The target was the flagella synthesis protein FlgN from Liquorilactobacillus.

Target sequence: MQETEFQVQLKKFSRILKREKQFLIKDQAEELLALVAQKEQFVPLLQNYEGEISADTRQLLRQIKVQQVENTLLTQQAIGYQKMLMAAVKANLKNPAGTYSKNAEVFDTQRTAMIDREV

Starting binder sequence: NAQEKRDMRLLYIFKMVYTLFEIILDKVDLHLLEGDSEERKELEKQLAEAKAKFKAEKEFFNKNLA

In silico complex, binder last:
């Protein structure tokens, strides 16, 4: 791959990252799943490019790094929020007024009570 | 159950997004580094670890959550 082709792919990837930011802000997780597949295809492009890294290409890479760092912070917030929601659900199932108390607080907990407040 | 599967599905989508970020960031940093150094060796180790993590997350997602 020539450097100009690589630069075109870096610009395409920058557009993917901007869409990723919007899906993260809007909490559109299912749309993010499609972007995971697109971003995964970019990985071998980076792995296989062994050509020159000109000043212009370095600038594109730095811009991508800045946007990725921003998107990482948004993703960490989404992970934290999702974990808090799942823990709150488990805490409600362990209500001391009820007789059921067996559910683990990990993500693989199953509900076993038929007299849960969700009846 | 369906609610637990849905909650785990959303969590793993975000986890895969995060781990892909780690992979791509390490690759970008490897391109931006000059010369052969201890930093390069550390980045290559981090990259290998992130790739293994992503593979495991994707396999779990596809088997249980897709």
């Amino acid at each position: 791959m020539q450097e100009t082709e690589f630069q075109v792919q870096l610009k395409k990837f920058s557009r993917i990252l901007k869409r990723e930011k919007q899906f993260l802000i809007k909490d559109q997780a299912e749309e993010l799943l499609a972007l995971v597949a697109q971003k995964e295809q970019f990985v071998p492009l980076l792995q296989n490019y062994e050509g020159e890294i000109s000043a212009d290409t370095r600038q594109l890479l730095r811009q991508i790094k800045v946007q990725q760092v921003e998107n990482t912070l948004l993703t960490q917030q989404a992970i934290g929020y999702q974990k808090m929601l799942m823990a709150a659900v488990k805490a409600n199932l362990k209500n001391p007024a009820g007789t059921y108390s067996k559910n683990a607080e990990v993500f693989d907990t199953q509900r076993t009570a038929m007299i849960d407040r969700e009846v | 159950n369906a609610q637990e599967k849905r909650d785990m599905r959303l969590l793993y989508i975000f986890k895969m997004v995060y781990t892909l970020f780690e992979i791509i960031l390490d690759k970008v940093d490897l391109h931006l580094l000059e010369g052969d150094s201890e930093e390069r060796k550390e980045l290559e180790k981090q990259l290998a670890e992130a790739k293994a993590k992503f593979k495991a997350e994707k396999e779990f997602f596809n088997k249980n959550l897709a």

All structures and binding outcomes described here were computed, and none was measured experimentally.

## Variant 1

The binder swap p.Ile24Lys was predicted to impair binding severely. Ile24, in the first helix, had rested against target Phe13, Lys39, Val43 and Gln68, whereas the lysine variant could not be placed reliably. Burying a positive charge among these residues was probably costly.

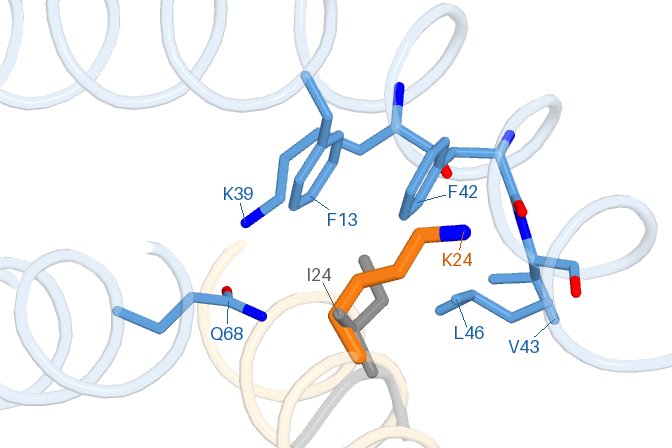
Swap p.Ile24Lys overlaid on the earlier pose, with the old side chain in gray, the new in orange and target residues, including Phe13, Lys39 and Val43, in blue. Here and below, any dashes link polar atoms that lie close in one sampled model; the description keeps to bonds found in a majority of the models.

## Variant 2

The predicted effect of p.Leu20Ala was strongly negative. From the first helix, leucine had reached target Val36, Lys39 and Glu40, while alanine only grazed Lys39. New contacts by binder Val17 and Phe21 apparently could not make up for the lost nonpolar surface.

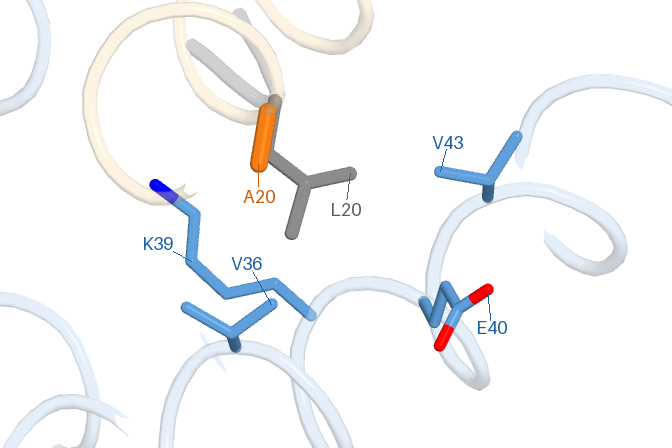
Swap p.Leu20Ala beside target Val36, Lys39, Glu40 and Val43.

## Variant 3

With p.Phe61Arg, in the second helix, the design was predicted to bind far more weakly. Phenylalanine had lain against target Leu33; arginine instead formed a salt bridge with target Glu40 in a different pose. The new charge may have favored a poorer docking arrangement.

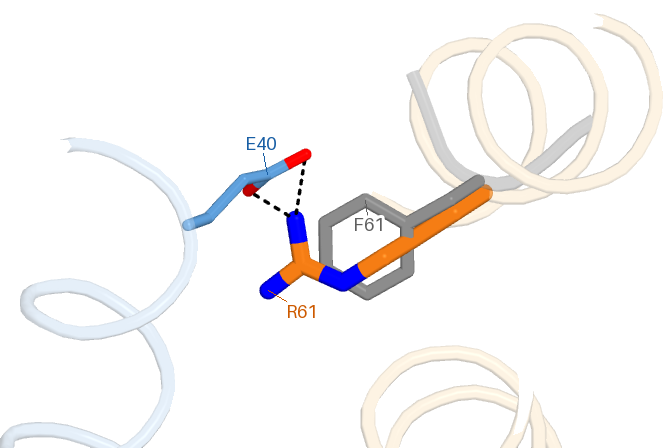
Swap p.Phe61Arg with target Glu40, the old binder overlaid on the new pose.

## Variant 4

Also in the second helix, p.Phe54Arg was predicted to impair binding. Packing against target Val36 and Glu40 gave way, in an altered pose, to hydrogen bonds with the target backbone at Met114, Ile115 and Arg117. Arginine seemed a poor replacement for the ring covering that valine.

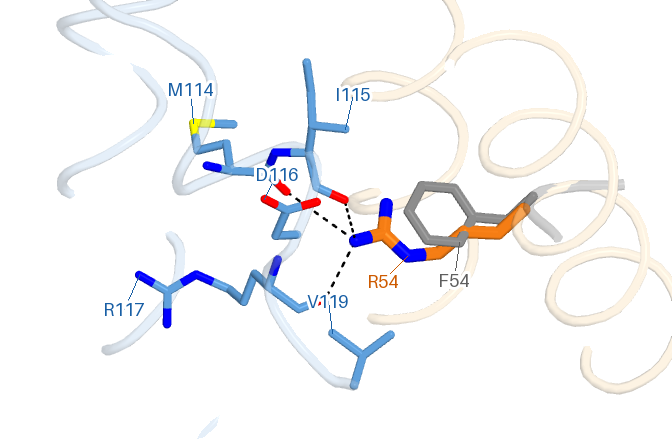
Swap p.Phe54Arg with target Met114, Ile115 and Arg117, the old binder overlaid on the new pose.

## Variant 5

Predicted binding was essentially unchanged by p.Ile23Tyr. Both side chains met target Val43 from the first helix, so the larger ring found no new partner, and binder Ile24 lost touch with target Gln68. The starting design remained the baseline.

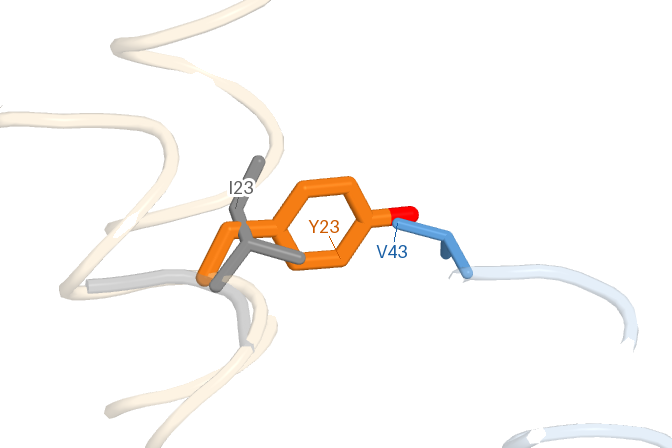
Swap p.Ile23Tyr beside target Val43.

## Variant 6

The swap p.His31Leu was predicted to improve binding and entered the baseline. Late in the first helix, histidine had hydrogen-bonded to the backbone of target Leu46 and touched Tyr49. Leucine instead nestled against target Leu46 and Leu61, suggesting that this patch rewarded nonpolar packing more than a hydrogen bond.

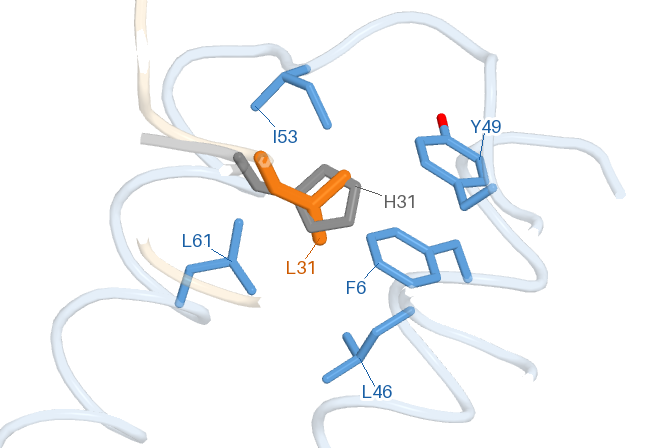
Swap p.His31Leu among target Leu46, Tyr49, Ile53 and Leu61.

## Variant 7

With p.Lys27Leu, one helical turn earlier, the design was predicted to bind more tightly and became the baseline. Leucine kept lysine's contacts with target Leu46 and Gln47 and added Val43, while binder Ile24 exchanged target Lys39 for Leu46. An uncharged side chain probably suited this largely hydrophobic surface better.

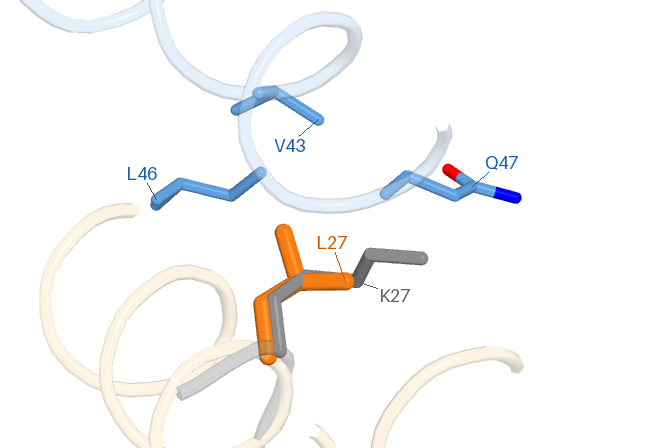
Swap p.Lys27Leu beside target Val43, Leu46 and Gln47.

## Variant 8

The predicted effect of p.Met8Val was neutral. Near the binder's N terminus, methionine had leaned on target Met86, which the shorter valine scarcely reached. That contact appeared to contribute little, and the baseline was kept.

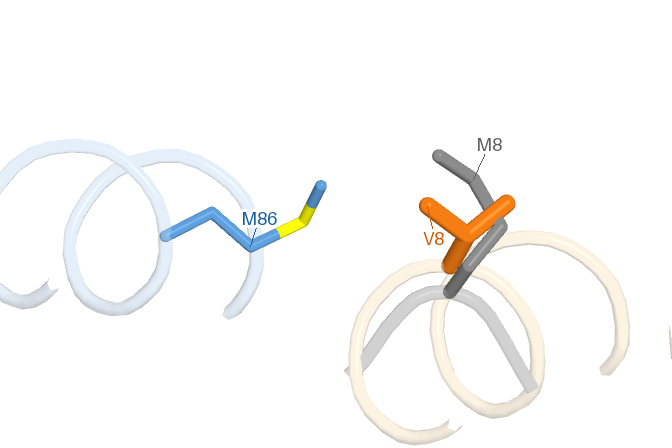
Swap p.Met8Val beside target Met86.

## Variant 9

For p.Leu20Asn, the predicted effect was large and negative. Leucine's packing against target Val36 and Lys39 was replaced, in a different pose, by hydrogen bonds to Lys39 and Gln68 and contact with Thr72. Together with the alanine variant, this suggested that binder position 20 needed hydrophobic bulk.

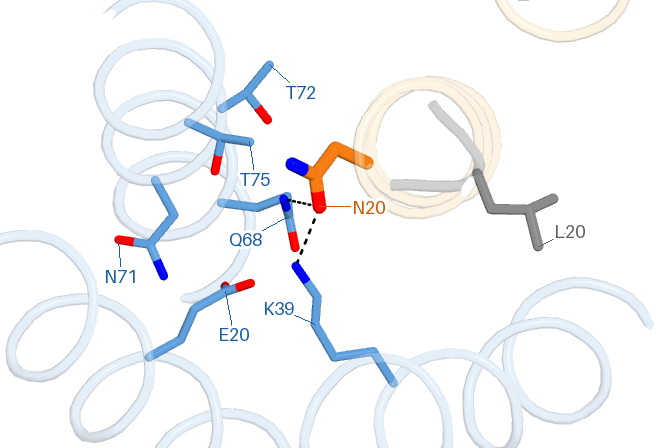
Swap p.Leu20Asn with target Lys39, Gln68 and Thr72, the old binder overlaid on the new pose.

## Variant 10

The swap p.Phe61Val left predicted binding about the same and was not retained. Valine lost the contact with target Leu33, but binder Met16 took it up, amid other small rearrangements. The ring thus seemed dispensable, implying that the earlier arginine result owed more to the residue introduced than to the one removed.

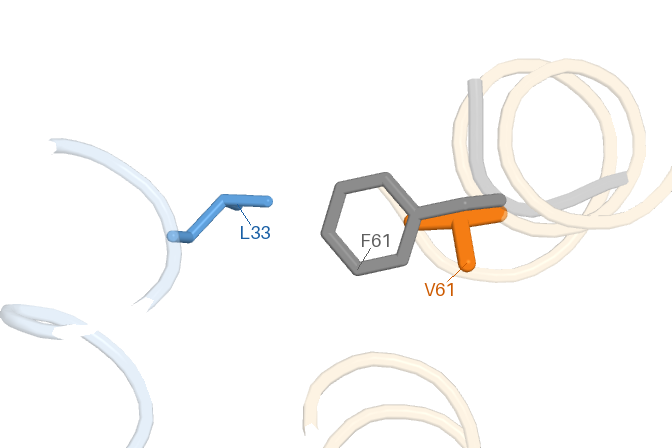
Swap p.Phe61Val beside target Leu33.

## Variant 11

Midway along the first helix, p.Phe21Gly was predicted to improve binding and was carried forward. Phenylalanine had contacted target Glu20, Lys39, Gln68, Asn71 and Thr72; glycine merely brushed Lys39, Gln68 and Thr72. Binder Leu25 gained target Val69, while binder Ile24 and Val28 lost target Leu46 and Lys65, respectively. These contacts did not readily explain the gain, although the ring may have fitted poorly among polar neighbors.

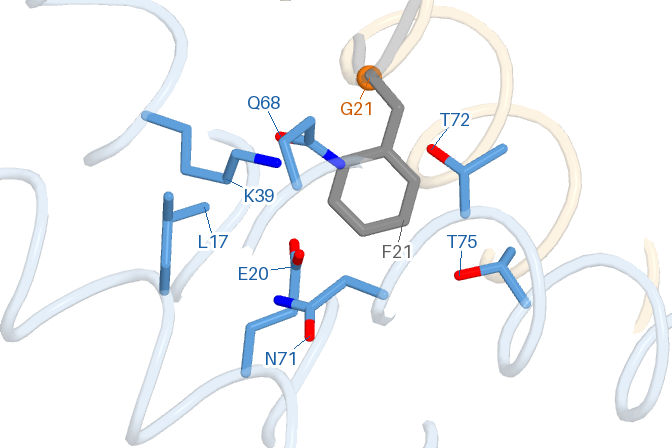
Swap p.Phe21Gly among target Glu20, Lys39, Gln68, Asn71 and Thr72.

## Variant 12

The p.Lys58Tyr variant was predicted to bind much like the baseline, which was kept. Lysine had formed a salt bridge from the second helix to target Glu40, whereas tyrosine found no stable partner. The ion pair may have barely repaid the cost of shedding water.

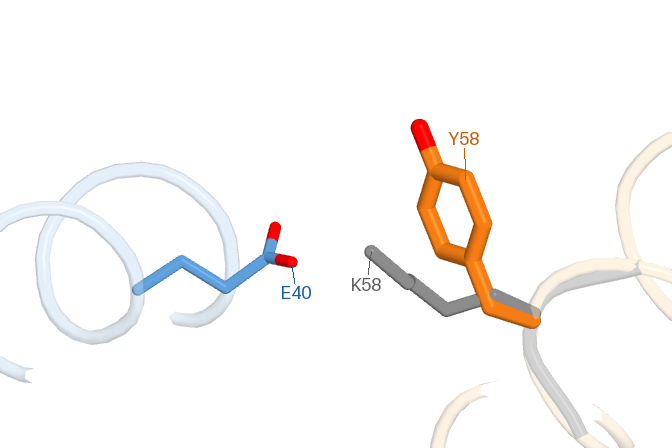
Swap p.Lys58Tyr beside target Glu40.

## Variant 13

The charge reversal p.Glu4Arg had a negligible predicted effect and was set aside. Glutamate had only skimmed target Leu93, and arginine made no lasting contact, consistent with the start of the first helix lying at the interface's edge.

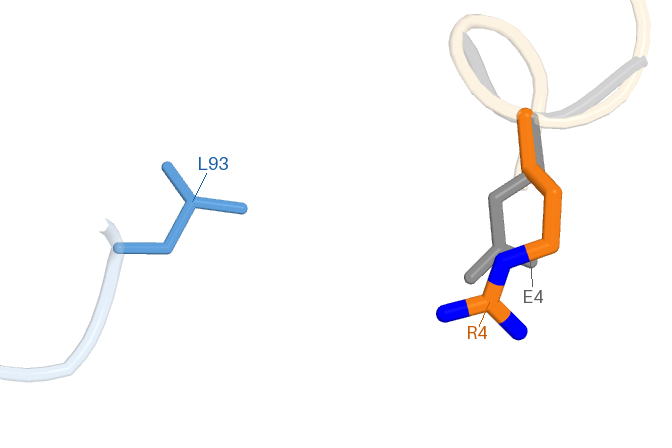
Swap p.Glu4Arg with target Leu93.

## Variant 14

In the binder's loop, p.Glu34Thr was predicted to leave binding much as it was. A salt bridge to target Arg58 dwindled to a glancing contact, perhaps offset by binder Leu32 reaching target Arg62. The baseline kept glutamate.

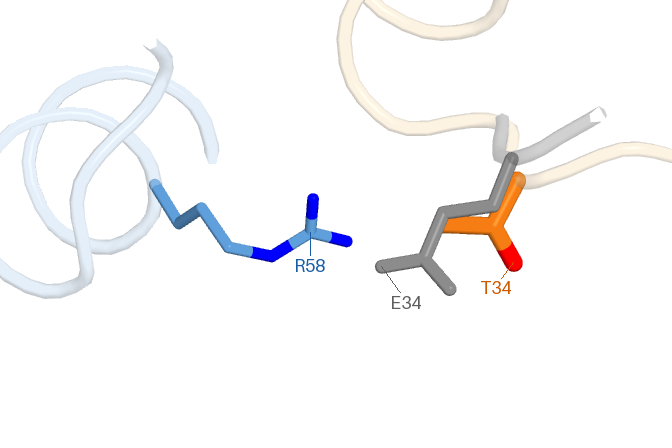
Swap p.Glu34Thr beside target Arg58.

## Variant 15

For p.Arg9Asn, early in the first helix, the predicted effect was neutral, and the baseline stood. Arginine's salt bridge to target Glu30 disappeared, and asparagine held no persistent contact. Binder Arg6 paired with that glutamate instead, which may have compensated.

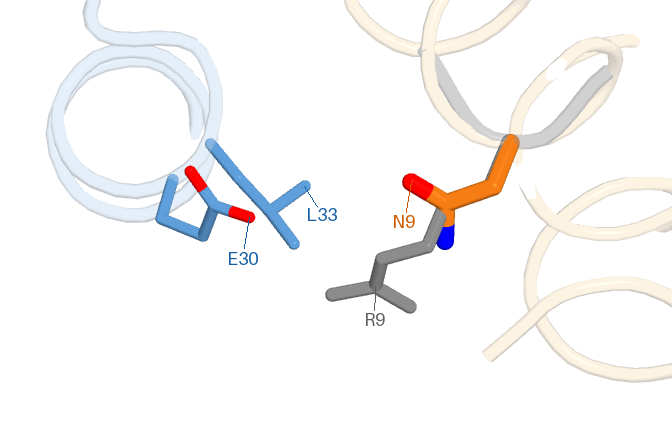
Swap p.Arg9Asn with target Glu30 and Leu33.

## Variant 16

The first-helix swap p.Phe14Tyr made no appreciable difference to predicted binding and was not adopted. Both rings sat against target Leu24, Ala29, Leu32, Ala78 and Ile79. Tyrosine added a hydrogen bond to target Asp27, which possibly just replaced bonds to water.

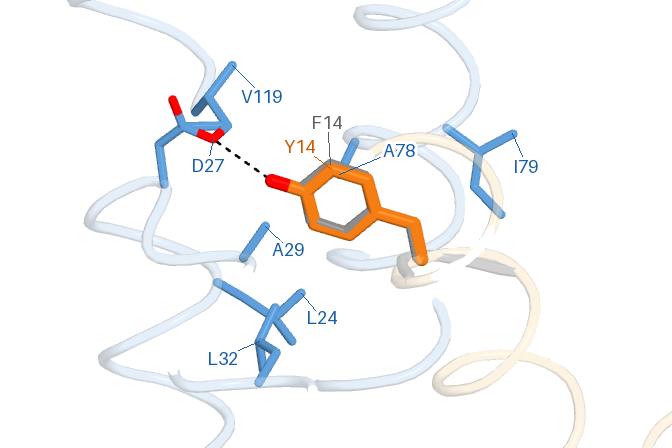
Swap p.Phe14Tyr among target Leu24, Asp27, Ala29, Leu32, Ala78 and Ile79.

## Variant 17

With p.Leu10His, predicted binding stayed level, and the baseline was unchanged. Leucine, in the first helix, had lightly touched target Ala29, Glu30 and Gln82. Histidine settled against Ala29 and hydrogen-bonded to Glu30, but these contacts apparently added little.

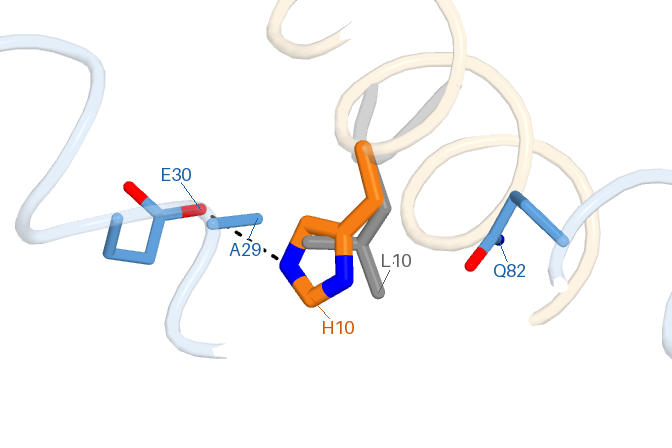
Swap p.Leu10His beside target Ala29, Glu30 and Gln82.

## Variant 18

The swap p.Ile24Phe was predicted neither to improve nor to impair binding appreciably, and was not kept. Isoleucine had contacted target Phe13 and Gln68; phenylalanine reached Phe13, Lys39, Phe42, Val43 and Leu46. Binder Leu25, however, lost target Lys65 and Val69, so broader packing on one side may have been cancelled on the other.

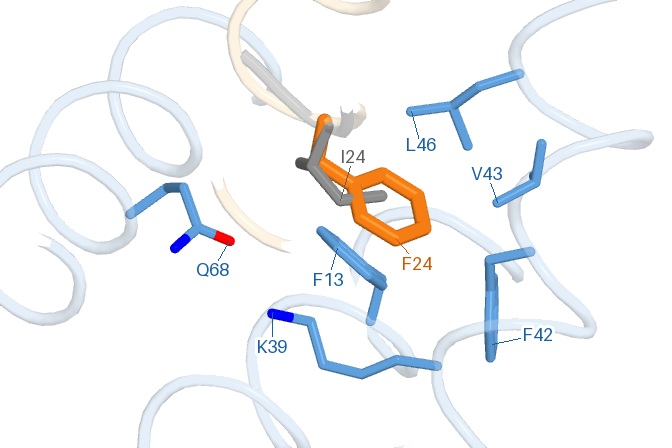
Swap p.Ile24Phe among target Phe13, Lys39, Phe42, Val43, Leu46 and Gln68.

## Overall design and target preferences

The best design carried p.Phe21Gly/p.Lys27Leu/p.His31Leu and was predicted to bind far more tightly than the start, with a confidently modelled interface.

Final binder sequence: NAQEKRDMRLLYIFKMVYTLGEIILDLVDLLLLEGDSEERKELEKQLAEAKAKFKAEKEFFNKNLA

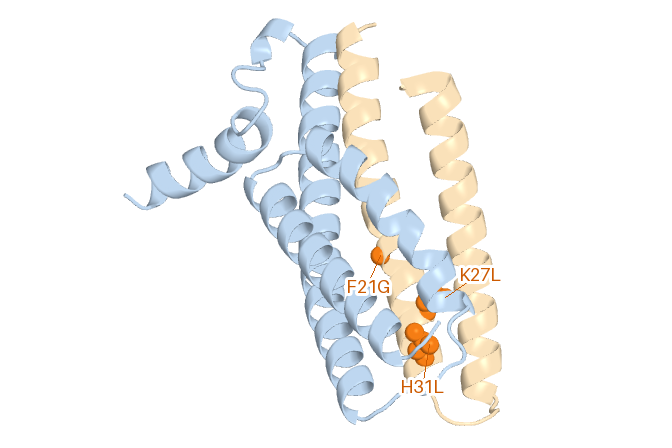
The whole final complex, with the target in pale blue, the binder in pale orange and side chains differing from the start as orange spheres.

The predictions favored a long, mostly hydrophobic face on the binder's first helix. Binder Leu11, Phe14 and Tyr18 lay along the target stretch from Thr72 to Met86, although of these only position 14 was varied, and it accepted either aromatic ring tested. Position 20 favored leucine against target Val36 and Lys39, and position 24 took isoleucine or phenylalanine against target Phe13. Leucines were preferred at binder positions 27 and 31, over the target patch formed by Val43, Leu46, Ile53 and Leu61. At binder position 21, which faced polar residues, glycine was favored over phenylalanine.

The predictions argued against alanine or asparagine at binder position 20, lysine at 24, and arginine at 54 or 61, where nonpolar residues fared better. Individual salt bridges from binder positions 9, 34 and 58 appeared expendable, and added hydrogen bonds from 10 and 14 brought no clear gain. Overall, the modelled target favored nonpolar side chains on its hydrophobic patches, with little bulk at binder position 21.